Mutating an antibody Fv against ribosomal protein uL24

The target was large ribosomal subunit protein uL24 from Lactobacillus.

Target sequence: MFVKTGDKVKVIAGSEKGKEGTVLSVNVKENRVVVKGVNMIKKATKASASNANGGVVETEGSIHASNVKVIAKAESNKD

Starting Fv, numbered sequentially along each chain: VH: QITLKESGPTLVKPTQTLTLTCTFSGFSLSTEYTGVSWIRQPPGKALEWLASIQYDDDKRYNPSLKSRLTVTKDTSKNQVVLTMTNMDPVDTATYYCARQRAITLNYWGQGTLVTVSS VL: DIQMTQSPSSLSTSVGDRVTITCRASQDVDKYVAWYQQKPGKAPKLLIYDASKLHSGVASRFSGSGSGTDFTFTISSLQPEDVATYFCQQSLGAPYTFGQGTKLEIK

Here is the predicted structure of the unmutated complex.
């Protein structure tokens, strides 16, 4: 079953197992998805005058679509 | 039309096990993205989500109570059962079951008050 | 666990007044917030889901807004039948925590 942007999913395998979130994007070619709050990766930010060591920004990395289960489609809350 | 009703004992002694049954009609747990949650409310206090069980037997528990809670379903009977062990007077509350459509509680039973007292 | 902090805890106002209740989540919950009405002696009733969507059969004077951590519930013109306690709930992840409630009364 294809996962689509806007679906709510649960991670069912891997180190992120048990986490839930909204699908932010889908890469159909690579069979990967980005899920809000899941697979948080750290990216270095440019050093600035206020932070000589630079900072760290967290963003969602992709996970393989086989590792998620759809738990809610955008319209599934209707009767 | 969708209805749910909680049944079980209204008085339980400390240390006993509470078993509550939710019987519902107007929907089925064979329907995708459909489930039942259990929620409780101590008199005059906030609602506390306890547990849920979904159409595909996905079960979730409030971590603060996980060792004491078990939820099961019988789809053919339109029933969900909550078991809560080692009851204590602080567990005195109205217990509700509610239909969970994906992630929201869109229909609720009337609730049953369970008093835990010597 | 995600905490949901509701404000105010109670209010008393007049028929026809605009009512605003807020809910703050301890972390980003996206739009996964619902609002419930609980009348005295009755079970809660769903009013708003996904922060801003009106549940079927709910009067249009009820509305919700917000995303992330800050959420607002509004009654545009208070009616006598709106005397109730109102709860927010996050449904991003278990445990699906509720706010402590806001008791609404009419002067």
């Amino acid at each position: 079953m294809f996962v689509k942007t806007g679906d709510k999913v649960k991670v069912i395998a891997g180190s992120e197992k048990g986490k839930e979130g909204t699908v932010l994007s889908v890469n159909v070619k690579e069979n990967r998805v980005v899920v809000k709050g899941v697979n948080m990766i750290k990216k270095a930010t440019k050093a600035s005058a206020s932070n000589a060591n630079g900072g760290v920004v967290e963003t969602e990395g992709s996970i393989h679509a086989s590792n998620v289960k759809v738990i809610a489609k955008a319209e599934s809350n209707k009767d | 039309q969708i209805t749910l009703k909680e049944s079980g004992p209204t008085l339980v002694k400390p240390t006993q096990t509470l078993t509550l049954t939710c019987t519902f009609s107007g929907f089925s747990l064979s329907t995708e993205y459909t489930g039942v949650s259990w929620i409780r409310q101590p008199p005059g206090k906030a609602l506390e989500w306890l547990a849920s069980i979904q159409y595909d037997d996905d079960k979730r528990y409030n971590p603060s109570l996980k060792s004491r809670l078990t939820v099961t379903k019988d789809t053919s009977k339109n029933q969900v059962v909550l078991t809560m062990t080692n009851m204590d007077p602080v567990d005195t509350a109205t217990y509700y079951c509610a239909r969970q459509r994906a992630i929201t509680l869109n229909y609720w039973g009337q609730g049953t008050l369970v008093t835990v007292s010597s | 666990d995600i905490q949901m902090t509701q404000s105010p805890s109670s209010l008393s106002t007049s028929v026809g007044d605009r009512v605003t209740i807020t809910c703050r989540a301890s972390q980003d919950v996206d739009k996964y917030v619902a609002w419930y009405q609980q009348k005295p002696g009755k079970a809660p009733k769903l009013l708003i889901y996904d922060a801003s969507k009106l549940h079927s059969g709910v009067a249009s004077r009820f509305s919700g807004s917000g995303s992330g951590t800050d959420f607002t519930f509004t009654i545009s013109s208070l009616q006598p039948e709106d005397v109730a306690t109102y709860f927010c709930q996050q449904s991003l992840g278990a445990p699906y925590t509720f706010g402590q409630g806001t008791k609404l009364e009419i002067k």

All structures and outcomes here came from computational prediction, and none was measured in an assay.

The first round made heavy R60E in CDR-H2, where Arg60 formed a salt bridge with target Glu20 but sat near the like charge of target Lys10. In this variant, the predicted interaction with the target was strengthened. Glu60 reversed the arrangement, pairing with Lys10 while lying near Glu20, and light Tyr96 gained a hydrogen bond to that target glutamate. Satisfying the lysine apparently mattered more, and the variant became the parent.

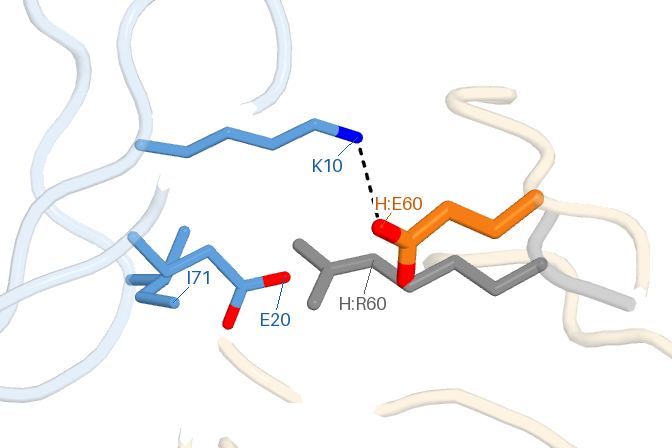
Heavy R60E with target Lys10, Glu20 and Ile71, showing the old side chain in gray, the new one in orange and target residues in blue. Here and below, any dashes link polar atoms that lie close in one sampled model; some don't hold up in repeat predictions, and the text doesn't count them.

Next came heavy R101E in CDR-H3, where Arg101 only grazed target Lys78 and Asp79. The variant looked like a much worse binder than the parent in the prediction. It could not be placed confidently on the target. Repulsion from Asp79 was possible, but such faint original contacts did not explain so large a loss.

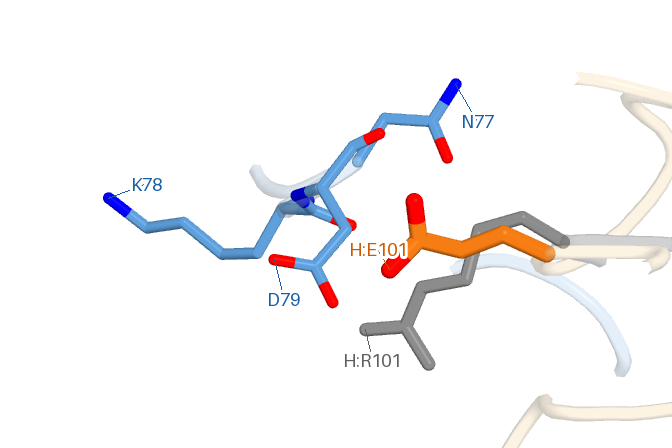
Heavy R101E laid onto the parent's pose, with target Asn77, Lys78 and Asp79.

Heavy A102V enlarged the neighbouring CDR-H3 residue, which had brushed target Ala72 and Asn77. Under this mutation, the interface was predicted to become much weaker. Val102 packed against Asn77 and heavy Asn106 gained a hydrogen bond to target Asp79, while light Asp30 lost its packing against target Lys36. The branched side chain may have shifted how the Fv sat, though the contacts gave no clear cause.

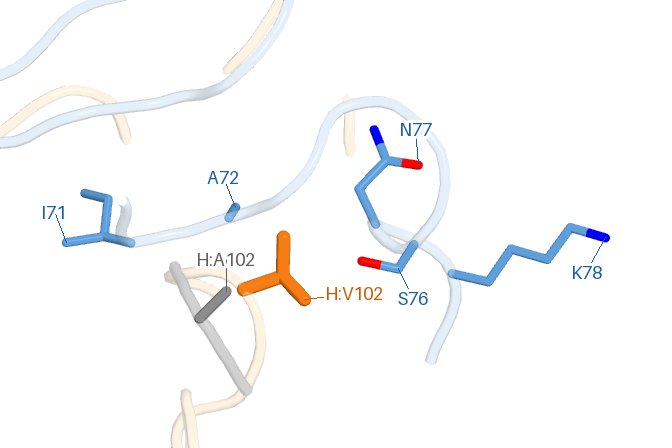
Heavy A102V with target Ile71, Ala72, Ser76, Asn77 and Lys78.

The fourth round combined light Y32E and light Y96H. Tyr32 in CDR-L1 had packed against target Lys8 and hydrogen-bonded to target Thr22, while Tyr96 in CDR-L3 had made both kinds of contact with target Glu20. The computed verdict on the pair was greatly reduced binding. Light Glu32 and Asp50 formed salt bridges with Lys8, but the backbones of light Ser91 and Leu92 lost their hydrogen bonds to it, and light His96 found no steady partner. The new charge pairs seemed poor compensation, although neither mutation could be blamed alone.

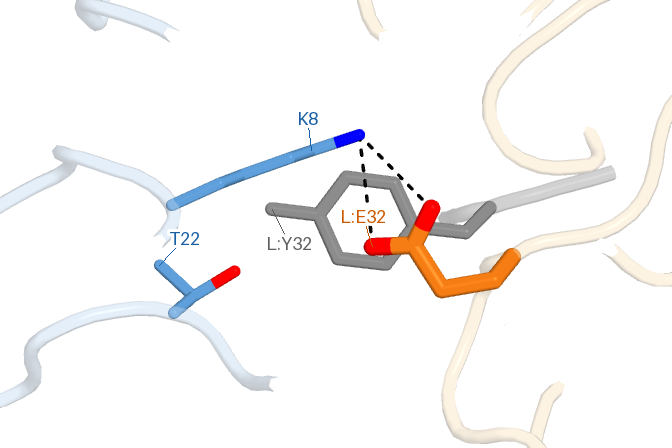
Light Y32E with target Lys8 and Thr22.

Heavy E60K replaced the glutamate that paired with target Lys10 and lay near target Glu20. In this variant, the modelled interaction was greatly weakened. Lys60 bridged to Glu20 and faced the like charge of Lys10, as arginine had. The salt bridge from heavy Asp58 to target Lys69 disappeared, as did the hydrogen bond from light Tyr96 to Glu20. With both basic residues faring worse than glutamate, this position appeared to prefer negative charge.

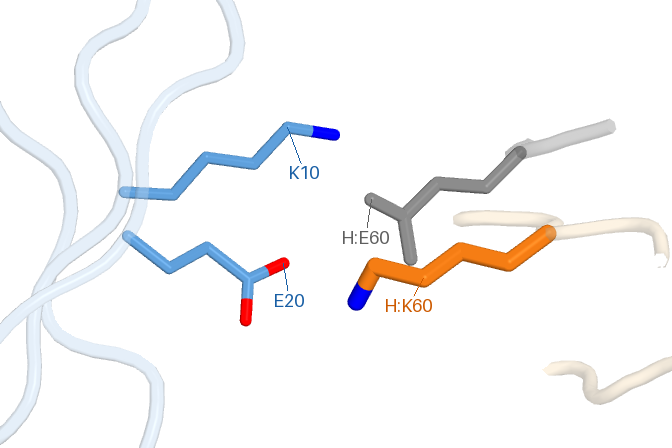
Heavy E60K with target Lys10 and Glu20.

Light D30T changed a CDR-L1 aspartate that hydrogen-bonded to target Thr22 and lay against target Lys36, forming a salt bridge with it. The variant looked like a far poorer predicted binder than the parent. No reliable pose emerged, but threonine could not have kept the salt bridge, making lost charge a plausible cause.

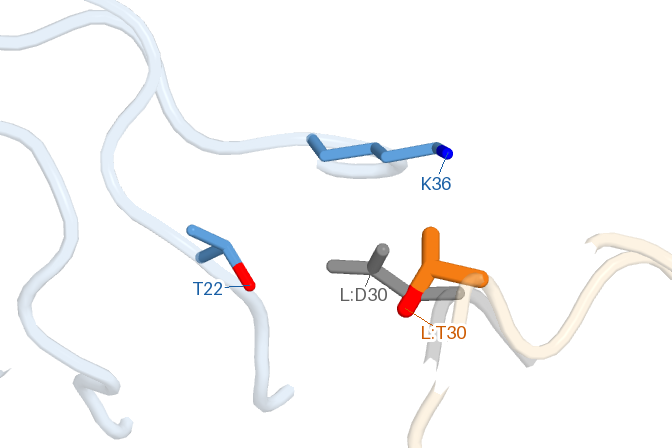
Light D30T laid onto the parent's pose, with target Thr22 and Lys36.

Heavy D58Q returned to CDR-H2, where Asp58 formed salt bridges with both target Lys10 and Lys69. Under D58Q, the interface was expected to become much weaker. The variant's placement was uncertain, but a longer, neutral amide probably could not stand in for a carboxylate shared by two lysines.

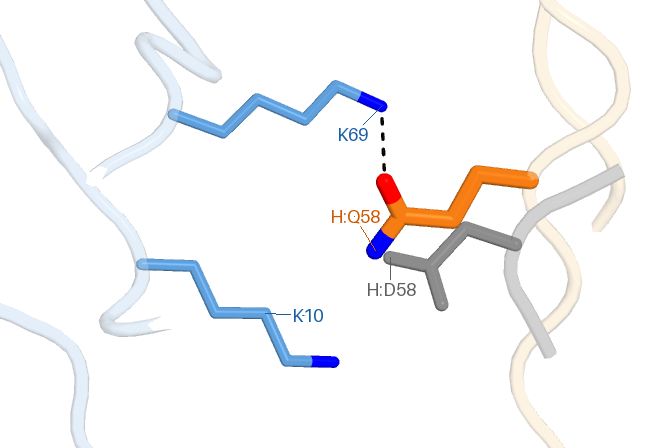
Heavy D58Q with target Lys10 and Lys69.

The eighth round tried heavy I103L in CDR-H3, where Ile103 rested against target Lys8 and Ile71. The verdict was essentially unchanged predicted binding, and the parent was retained. Leu103 touched the same two residues, suggesting that the exact branching mattered little here.

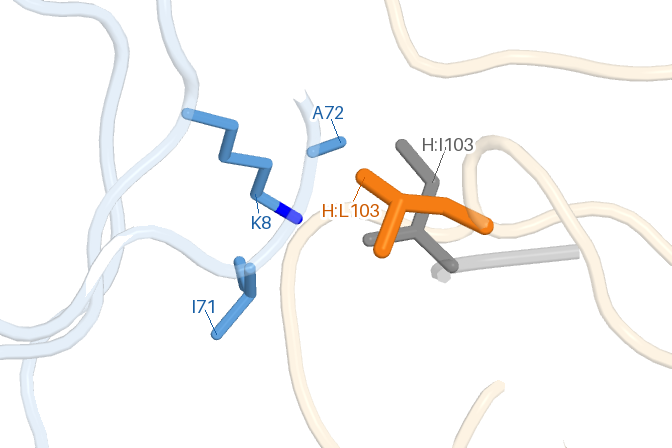
Heavy I103L with target Lys8, Ile71 and Ala72.

Light D30S revisited the aspartate that held target Thr22 and Lys36. In this variant, the predicted interaction was sharply weakened. No dependable pose was found. Since unbranched serine suffered as threonine had, the missing carboxylate was a likelier explanation than crowding.

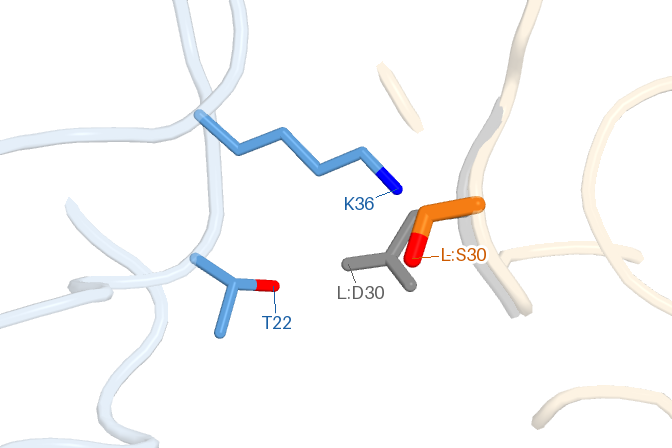
Light D30S laid onto the parent's pose, with target Thr22 and Lys36.

Light Y49N altered a framework tyrosine in glancing contact with target Asn77. As modelled, the variant looked like a worse binder than the parent. Asn49 made no consistent contact with the target. The ring may have supported nearby loops or the edge of the interface, but its one faint contact left the reason open.

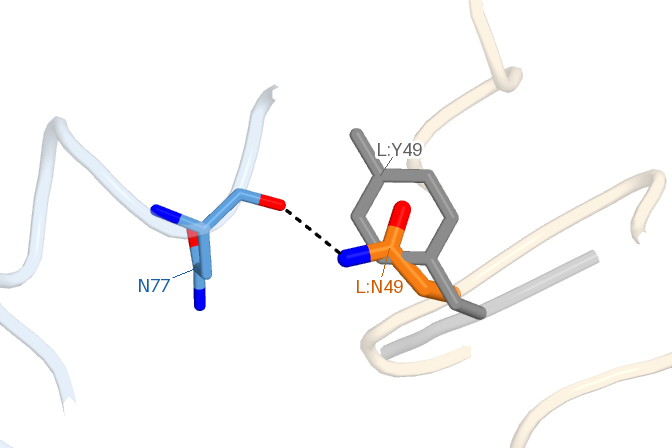
Light Y49N with target Asn77.

Light G93Q added a side chain in CDR-L3, where Gly93 had scarcely reached target Glu20. Under this mutation, the interface was predicted to become stronger. Gln93 hydrogen-bonded to the backbones of target Gly18 and Glu20, so its amide probably reached polar groups that glycine had left unused. It joined heavy R60E in the parent.

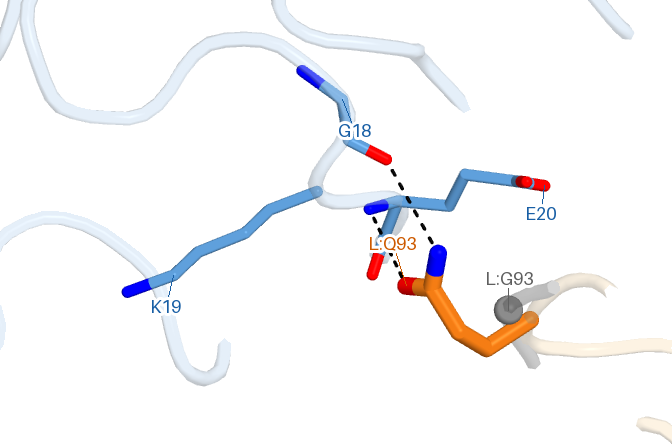
Light G93Q with target Gly18, Lys19 and Glu20.

The twelfth round made light Y32S, replacing the tyrosine that lay along target Lys8 and hydrogen-bonded to target Thr22. The computed verdict was reduced binding. Ser32 hardly reached Lys8, and hydrogen bonds were lost from light Asp30 to Thr22, from the light Leu92 backbone to Lys8, and from light Gln93 to target Gly18. Heavy Arg101 gained one to the backbone of target Ser76. The spread of the losses suggested that the ring helped position its neighbours.

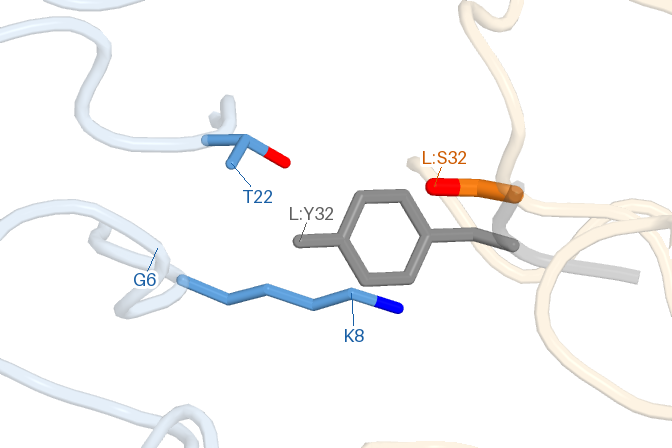
Light Y32S with target Gly6, Lys8 and Thr22.

Light Y32Q put a longer polar residue in place of the same tyrosine beside target Lys8 and Thr22. In this variant, the computed interaction was greatly weakened. Gln32 packed against Lys8 and hydrogen-bonded to it, and heavy Ile103 gained packing against target Ile71, yet the same surrounding hydrogen bonds vanished as with serine. Every variant lacking this tyrosine had lost the bond from light Leu92 to Lys8, which implied that simply touching the lysine could not replace the ring's organizing role.

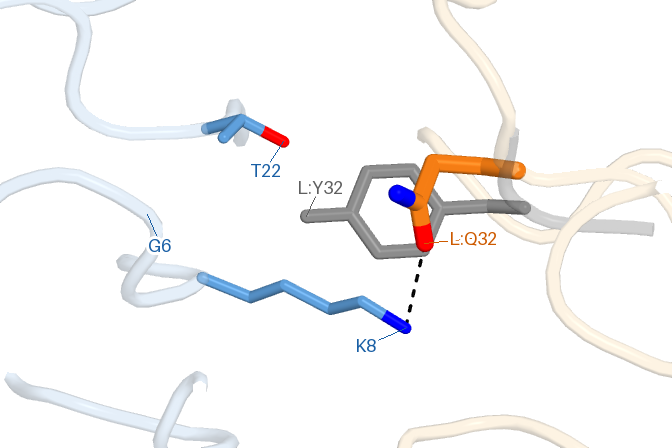
Light Y32Q with target Gly6, Lys8 and Thr22.

Heavy Q54E and heavy I103T then came together. Gln54 in CDR-H2 had no stable target contact, while Ile103 packed against target Lys8. The variant looked like a better predicted binder than the parent, and both mutations were carried forward. Thr103 hydrogen-bonded to Lys8, whereas Glu54 still had no steady partner. Target Lys78 gained packing from heavy Ala102 and from light Tyr49, which left target Asn77, and its backbone gained a hydrogen bond with heavy Asn106. The new hydroxyl, the added negative charge facing a lysine-rich surface, or both may have helped, but neither mutation was tested alone.

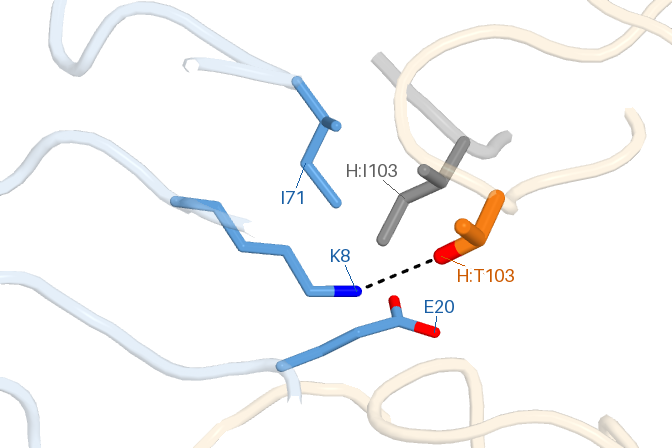
Heavy I103T with target Lys8, Glu20 and Ile71.

Heavy Y33W enlarged the CDR-H1 aromatic that sat against target Val70, Ile71 and Lys73. Under Y33W, the interface was predicted to become much weaker. Trp33 kept those partners, but heavy Ala102 and Asn106 lost their hold on target Lys78, and heavy Arg99 lost its hydrogen bond to the backbone of target Asp79. The bulkier ring may have nudged the target's tail away from CDR-H3.

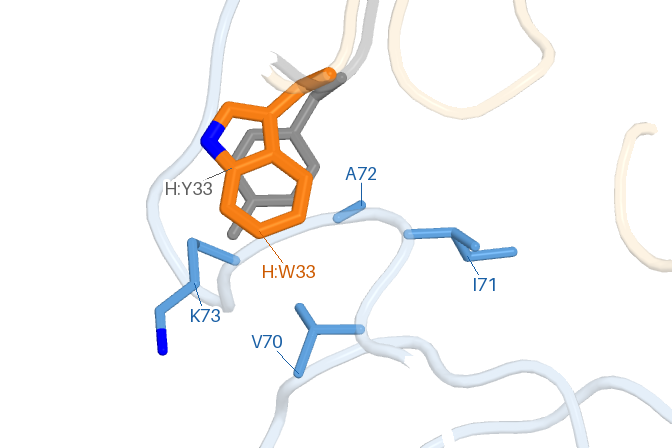
Heavy Y33W with target Val70, Ile71, Ala72 and Lys73.

The best design overall carried heavy Q54E, R60E and I103T with light G93Q. It was predicted to bind far better than the starting Fv, with a confidently modelled interface.

Final sequence: VH: QITLKESGPTLVKPTQTLTLTCTFSGFSLSTEYTGVSWIRQPPGKALEWLASIEYDDDKEYNPSLKSRLTVTKDTSKNQVVLTMTNMDPVDTATYYCARQRATTLNYWGQGTLVTVSS VL: DIQMTQSPSSLSTSVGDRVTITCRASQDVDKYVAWYQQKPGKAPKLLIYDASKLHSGVASRFSGSGSGTDFTFTISSLQPEDVATYFCQQSLQAPYTFGQGTKLEIK

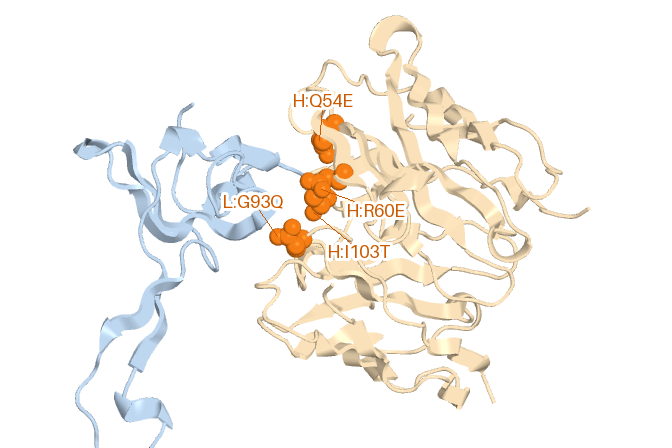
The whole final complex, with the target in pale blue, the binder in pale orange and side chains that differ from the start as orange spheres.

Overall, the predictions favored acidic side chains facing the target's lysines: heavy Asp56, Asp58 and Glu60 at target Lys10 and Lys69, and light Asp28 and Asp30 at target Lys36. Around target Lys8, they favored tyrosine at light 32 with intact backbone hydrogen bonds from light Ser91 and Leu92. Heavy 103 was more permissive, accepting isoleucine, leucine or, alongside heavy Glu54, threonine. Glutamine suited light 93, where it reached the target's backbone, and the tyrosine at light 96 supplied a neutral partner for target Glu20.

The predictions also favored keeping heavy Tyr33, Arg101 and Ala102 and light Tyr49 along the target's C-terminal stretch. They argued against positive charge at heavy 60, neutral replacements at heavy 58 or light 30, an acid at heavy 101, extra bulk at heavy 33 or 102, and trading the rings at light 32 or 49 for smaller polar side chains.